A protein surface made of helices poses an awkward chemical problem. Most of its backbone hydrogen bonds are already satisfied within the helices, so a binder has to work mainly with side chains. It must cover the greasy ones closely while offering partners to any polar groups it takes away from water.

The target here is LytS, a signal transduction histidine kinase from Clostridium beijerinckii, and the sequence may represent just one domain. The binder is a 126-residue nanobody whose three binding loops are CDR1, CDR2 and CDR3. All structures and outcomes below are computed, and none comes from an experiment.

Target sequence: MGSSHHHHHHSQGSMLNNMLITNEIKQHVDSSLDNFNQYILNGTPSKKESYNNEVILAKQKIGNLKKNSDDVNQYILRDLDNTLDSYIESSKNTISAYENKEGYVFYYDDFVAAKNIASYCDAYASTLMQNFLEANSIAYKELNRNSS

Starting nanobody: QVQLQESGGGLVQAGGSLRLSCAASGNISNIFNSGWYRQAPGKERELVASITVLDTTNYADSVKGRFTISRDNAKNTVYLQMNSLKPEDTAVYYCAASDYVNPYTERLNEDDVRYWGQGTQVTVSS

Residues are numbered sequentially along each chain, without an antibody numbering scheme. Each candidate is made from the best design so far and compared with it, and every mutation is in the nanobody. At the outset, the nanobody has no reliable modelled position on the target.

## Candidate 1: two CDR3 positions

Problem: What does Tyr100Val + Glu106Trp do, shrinking an aromatic residue and replacing an acid with a large ring?

Solution: Predicted affinity decreases. Neither the starting design nor this one docks convincingly, so contacts cannot explain the drop, and the two mutations cannot be judged separately. Both are dropped.

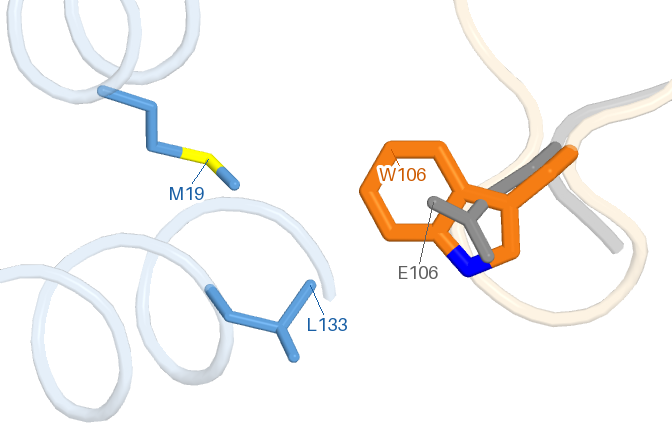
Glu106Trp near target Met19 and Leu133, with the old binder laid onto the new pose; in the close-ups the old side chain is gray, the new one orange and target residues blue. Each close-up shows one of several predicted models, with close polar atoms joined by dashes; some don't hold up in repeat predictions, and the text doesn't count them.

## Candidate 2: a hydroxyl in CDR1

Problem: How does Phe32Tyr fare, keeping the ring but giving it a polar tip?

Solution: It is predicted to weaken binding. A hydroxyl can be costly to bury without a partner, but with the pose still uncertain there is no telling whether that happens here. Phe32 stays.

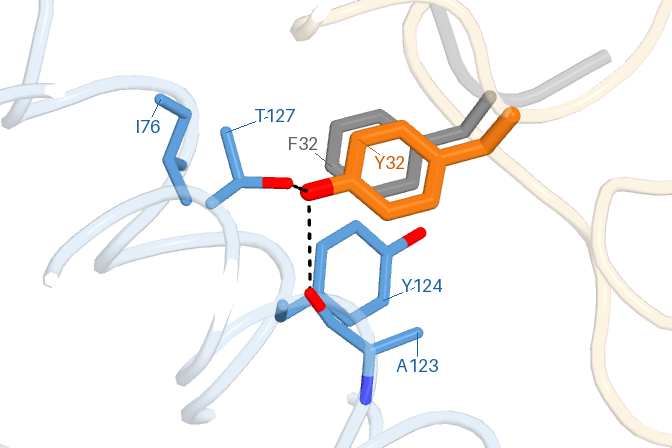
Phe32Tyr with target Ile76, Ala123, Tyr124 and Thr127.

## Candidate 3: prolines in CDR3

Problem: What follows from Val101Pro + Arg114Pro?

Solution: Predicted binding is weaker. Proline restricts the backbone and removes its hydrogen bond donor, and this pair also removes a positive charge. No dependable interface emerges to show which effect matters, so the starting design remains the best so far.

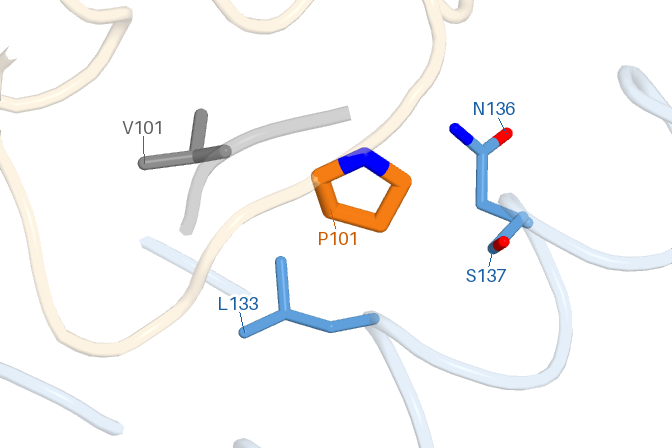
Val101Pro near target Leu133, Asn136 and Ser137, with the old binder laid onto the new pose.

## Candidate 4: valine in CDR3

Problem: What happens with Pro103Val, which opens a backbone ring but keeps a small nonpolar side chain?

Solution: Predicted affinity increases, and the nanobody now settles into a credible pose. Val103 rests against target Ile117 and Tyr120, an aliphatic and aromatic pair that suits its branched hydrocarbon. The gain may come from that packing, from a backbone freed of proline's constraint, or from both. Pro103Val is carried forward.

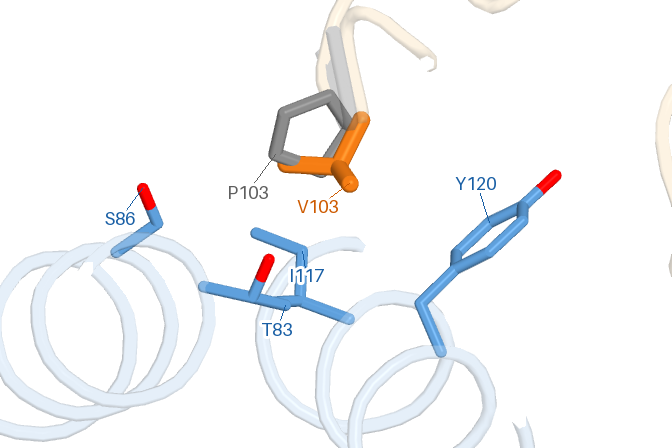
Pro103Val with target Thr83, Ser86, Ile117 and Tyr120.

## Candidate 5: a ring at position 30

Problem: How does the CDR1 mutation Asn30Tyr, from a small amide to a large aromatic, affect the design?

Solution: Predicted binding is essentially unchanged. Asn30 only grazes target Ile76, Thr127 and Asn131, whereas Tyr30 lies against Val72 and Ile76. The ring finds suitably greasy neighbors, yet the added packing brings no clear benefit. Asn30 stays.

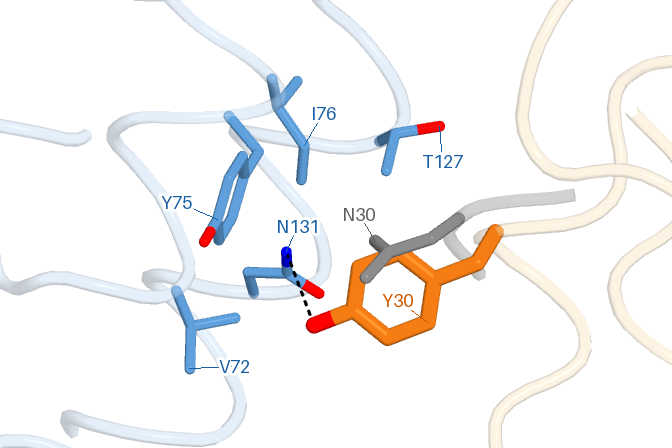
Asn30Tyr with target Val72, Tyr75, Ile76, Thr127 and Asn131.

## Candidate 6: CDR2 and CDR3 together

Problem: What does Leu54Gly + Asp99Ile do, removing one hydrophobic side chain and introducing another?

Solution: Predicted affinity decreases sharply, and the pose becomes unreliable. Beforehand, Leu54 in CDR2 covers target Ser119 and Tyr120, while Asp99 in CDR3 leans on target Tyr75. Glycine has no side chain to supply that cover, and isoleucine changes both shape and charge at position 99. Either could be responsible, and neither is kept.

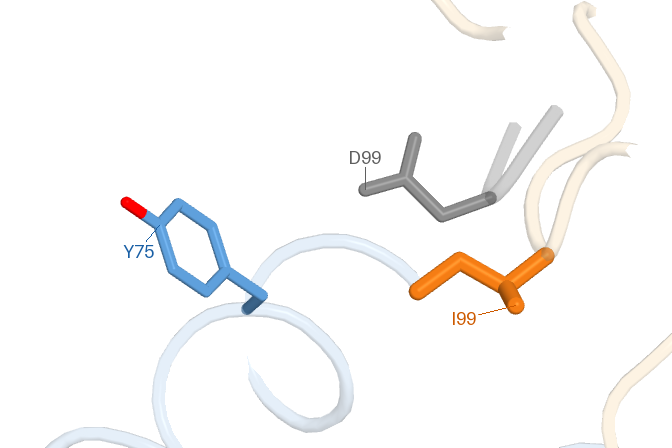
Asp99Ile with target Tyr75.

## Candidate 7: a ring at position 29

Problem: What is the effect of Ser29Phe in CDR1?

Solution: Predicted binding is much weaker. Ser29 forms a hydrogen bond with target Asn131, and with phenylalanine there the nanobody no longer has a well-defined placement. A bulky ring with no polar group is plausibly a poor match for a spot where serine sits close to an amide. Ser29 stays.

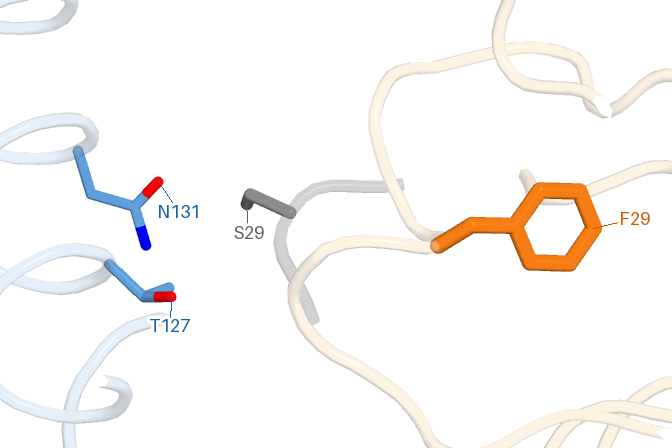
Ser29Phe with target Thr127 and Asn131, the variant laid onto the earlier design's pose.

## Candidate 8: two smaller side chains

Problem: How does the design respond to Ser29Ala + Tyr104Gly, in CDR1 and CDR3 respectively?

Solution: The pair is predicted to weaken binding greatly, leaving no trustworthy pose. Alanine lacks the hydroxyl of Ser29, the residue that bonds to target Asn131. Glycine gives up all that Tyr104 offers: packing against target Ser86 and Ile117, and a hydrogen bond to Glu89. With both ends of the interface altered at once, the loss cannot be assigned to either, and both mutations are discarded.

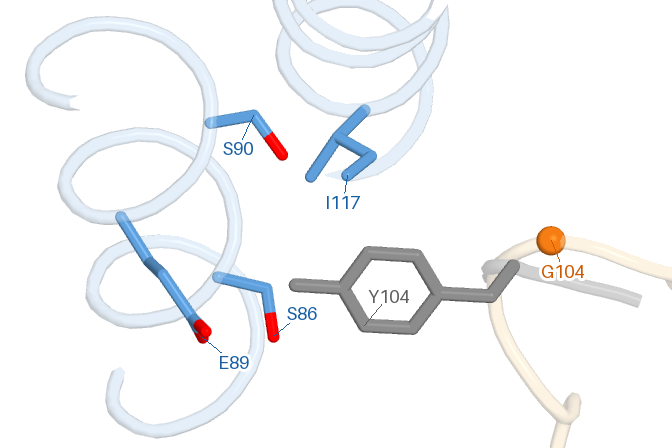
Tyr104Gly with target Ser86, Glu89, Ser90 and Ile117, the variant laid onto the earlier design's pose.

## Candidate 9: leucine at position 32

Problem: What does Phe32Leu do, exchanging a flat CDR1 ring for a branched hydrocarbon?

Solution: Predicted affinity decreases steeply. Phe32 lies across target Ala123, Tyr124 and Thr127, while the leucine variant cannot be placed with confidence. Both side chains are hydrophobic, which suggests that this patch is sensitive to shape as well as greasiness. Phe32 is retained.

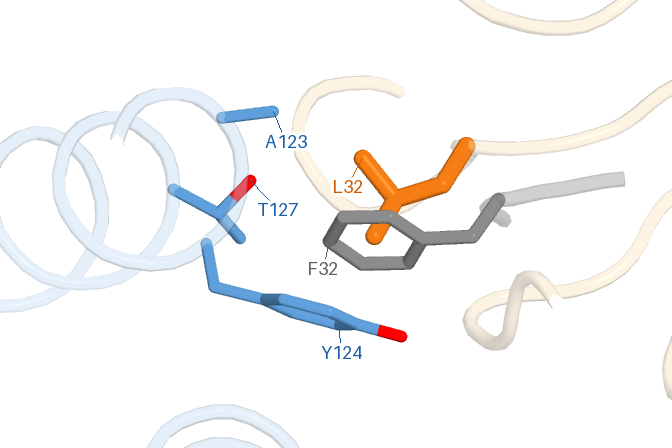
Phe32Leu with target Ala123, Tyr124 and Thr127.

## Candidate 10: two CDR1 positions

Problem: What comes of combining Asn30Tyr + Phe32Ile?

Solution: Predicted binding is weaker. Tyr30 packs against target Ile76, Thr127 and Asn131, which Asn30 only skims, but Ile32 merely brushes the Ala123, Tyr124 and Thr127 patch that phenylalanine covers. Elsewhere, the backbone of binder Val101 gains a hydrogen bond to target Tyr124. Binder Val53 loses its packing on target Tyr120, and binder Tyr104 loses its bond to target Glu89.

Asn30Tyr alone is about neutral, so suspicion falls on the shorter, branched isoleucine, although the mutations may interact. Neither is kept.

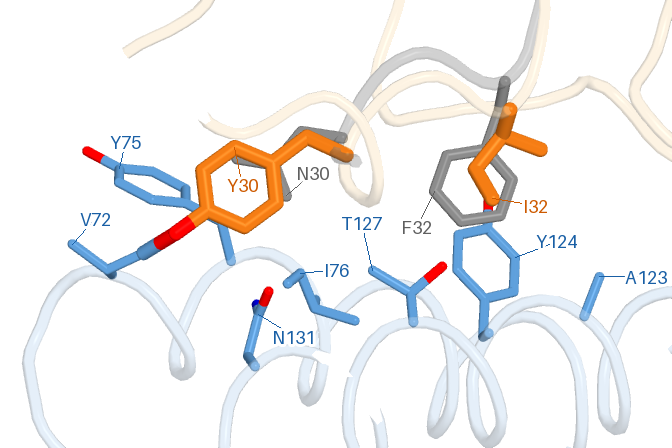
Asn30Tyr + Phe32Ile with target Val72, Tyr75, Ile76, Ala123, Tyr124, Thr127 and Asn131.

## Candidate 11: two aromatics exchanged

Problem: How does Phe32Met + Tyr104Arg fare, putting long, flexible side chains in place of rings in CDR1 and CDR3?

Solution: This combination is predicted to strengthen binding. Arg104 keeps tyrosine's packing against target Ile117 and replaces the hydrogen bond to Glu89 with a salt bridge. It also hydrogen bonds to Ser90 and the backbone of Ser86. Arginine suits such a spot, with a hydrocarbon stem for the isoleucine and a charged tip for the nearby oxygens.

Met32 packs on target Ala123 and Tyr124, though no longer on Thr127. Its unbranched chain may adapt where leucine and isoleucine do not. Binder Val101 also gains packing and a backbone hydrogen bond with target Tyr124. Neither mutation is tested alone, so the credit belongs to the pair, and both are carried forward.

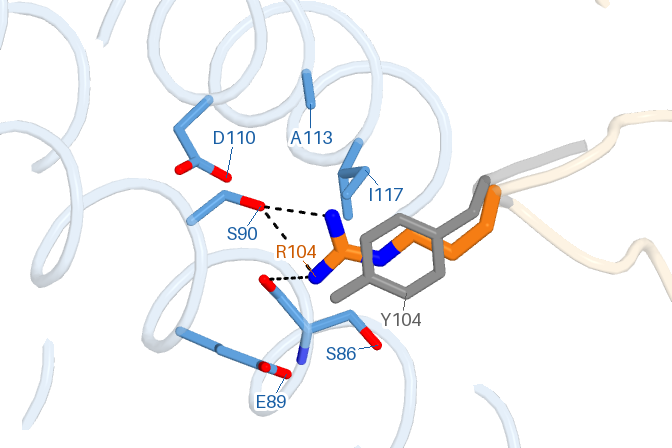
Tyr104Arg with target Ser86, Glu89, Ser90, Asp110, Ala113 and Ile117.

## Candidate 12: leucine at position 30

Problem: What happens with Asn30Leu, a nonpolar CDR1 substitution of similar size?

Solution: Predicted affinity increases. In the best design so far, Asn30 hydrogen bonds to target Asn131. Leu30 cannot make that side-chain bond and only lightly touches target Ile76, Thr127 and Asn131, so its own contacts hardly explain the gain. However, binder Asn27 now bonds to Asn131, hinting that the loop finds a more favorable way to satisfy the same partner. Asn30Leu is carried forward.

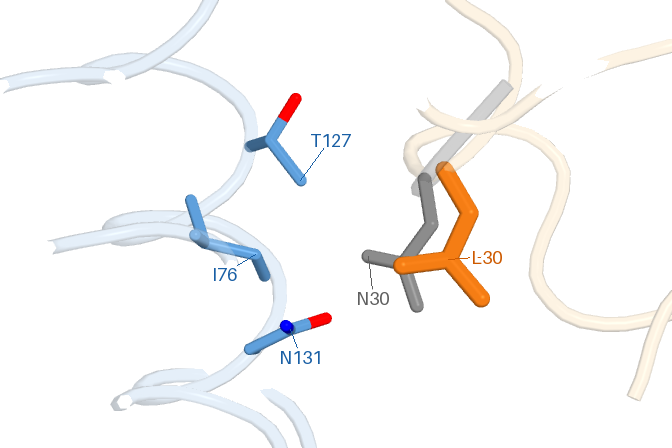
Asn30Leu with target Ile76, Thr127 and Asn131.

## Candidate 13: two modest substitutions

Problem: What does Asn33Gln + Thr56Val do, lengthening an amide in CDR1 and swapping a hydroxyl for a methyl in CDR2?

Solution: The pair is predicted to weaken binding. Position 33 has no lasting contact with the target in either form, and position 56 just grazes target Tyr120 both before and after. The contacts therefore do not explain the result, though an effect on loop shape is possible. Both mutations are dropped.

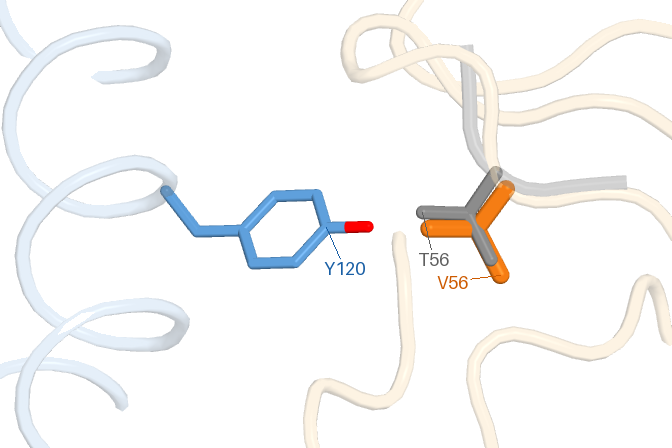
Thr56Val with target Tyr120.

## Candidate 14: position 29 in a new setting

Problem: How does Ser29Phe behave now that its CDR1 neighbors are Leu30 and Met32?

Solution: Predicted affinity decreases heavily, and confidence in the pose is lost. In this background Ser29 nestles against target Thr127 and Gln130, with its backbone hydrogen bonded to Thr127. Phenylalanine could in principle make the same backbone bond, so crowding is the likelier explanation. That would fit its effect in both backgrounds, and Ser29 stays.

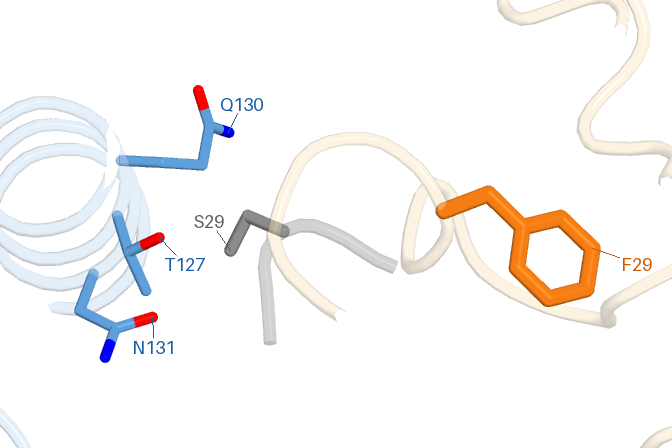
Ser29Phe with target Thr127, Gln130 and Asn131, the variant laid onto the earlier design's pose.

## Candidate 15: a charge at position 100

Problem: What follows from Tyr100Arg, which puts a positive charge in CDR3?

Solution: Predicted binding is far weaker. Tyr100 makes only glancing contact with target Asp79 and Tyr124, yet the arginine variant has no convincing pose, despite the prospect of pairing with that aspartate. Such light contacts do not account for so large a loss. The ring may instead help support the loop, and Tyr100 is kept.

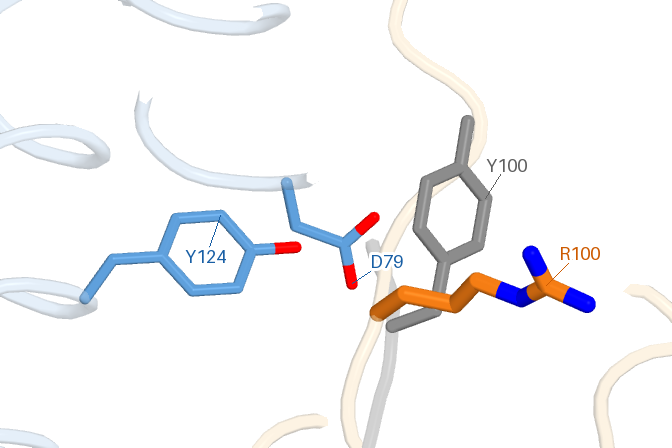
Tyr100Arg with target Asp79 and Tyr124, the variant laid onto the earlier design's pose.

## What this target wants

The best design overall is candidate 12, carrying Asn30Leu + Phe32Met + Pro103Val + Tyr104Arg. Its predicted binding is far stronger than that of the starting nanobody, and its interface is modelled with confidence.

Final nanobody: QVQLQESGGGLVQAGGSLRLSCAASGNISLIMNSGWYRQAPGKERELVASITVLDTTNYADSVKGRFTISRDNAKNTVYLQMNSLKPEDTAVYYCAASDYVNVRTERLNEDDVRYWGQGTQVTVSS

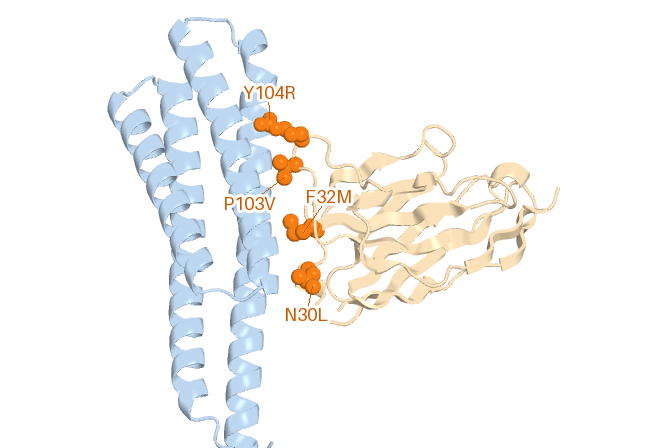
The final complex, with the target in pale blue, the binder in pale orange and the side chains that differ from the start as orange spheres.

The predictions favor a binder that surrounds target Tyr120 with mostly nonpolar side chains. Binder Val53, Leu54, Val101 and Val103 pack against it, while Thr52 and Glu106 both pack and form hydrogen bonds, with Glu106 also bonding to target Asn116. Val103, which additionally covers target Ile117, is preferred over proline. Beside this core, Val101 packs on target Tyr124 and bonds to it through the backbone, and Met32 covers target Ala123 and Tyr124.

At the edges, the predictions favor well-matched polar groups. Binder Arg104, gained together with Met32, supplies a long, positive side chain for target Glu89, Ser90 and the Ser86 backbone. In CDR1, a small Ser29 fits against target Thr127 and Gln130, while Asn27 serves target Asn131 with leucine at position 30.

The predictions disfavor a bulky ring at binder position 29, leucine and probably isoleucine at 32, and arginine at 100. They also caution against stripping the side chains from 54 or 104, although those changes appear only in pairs. Above all, they favor judging a residue by its fit within the whole loop, since extra packing can add nothing and a lightly touching residue can still matter greatly.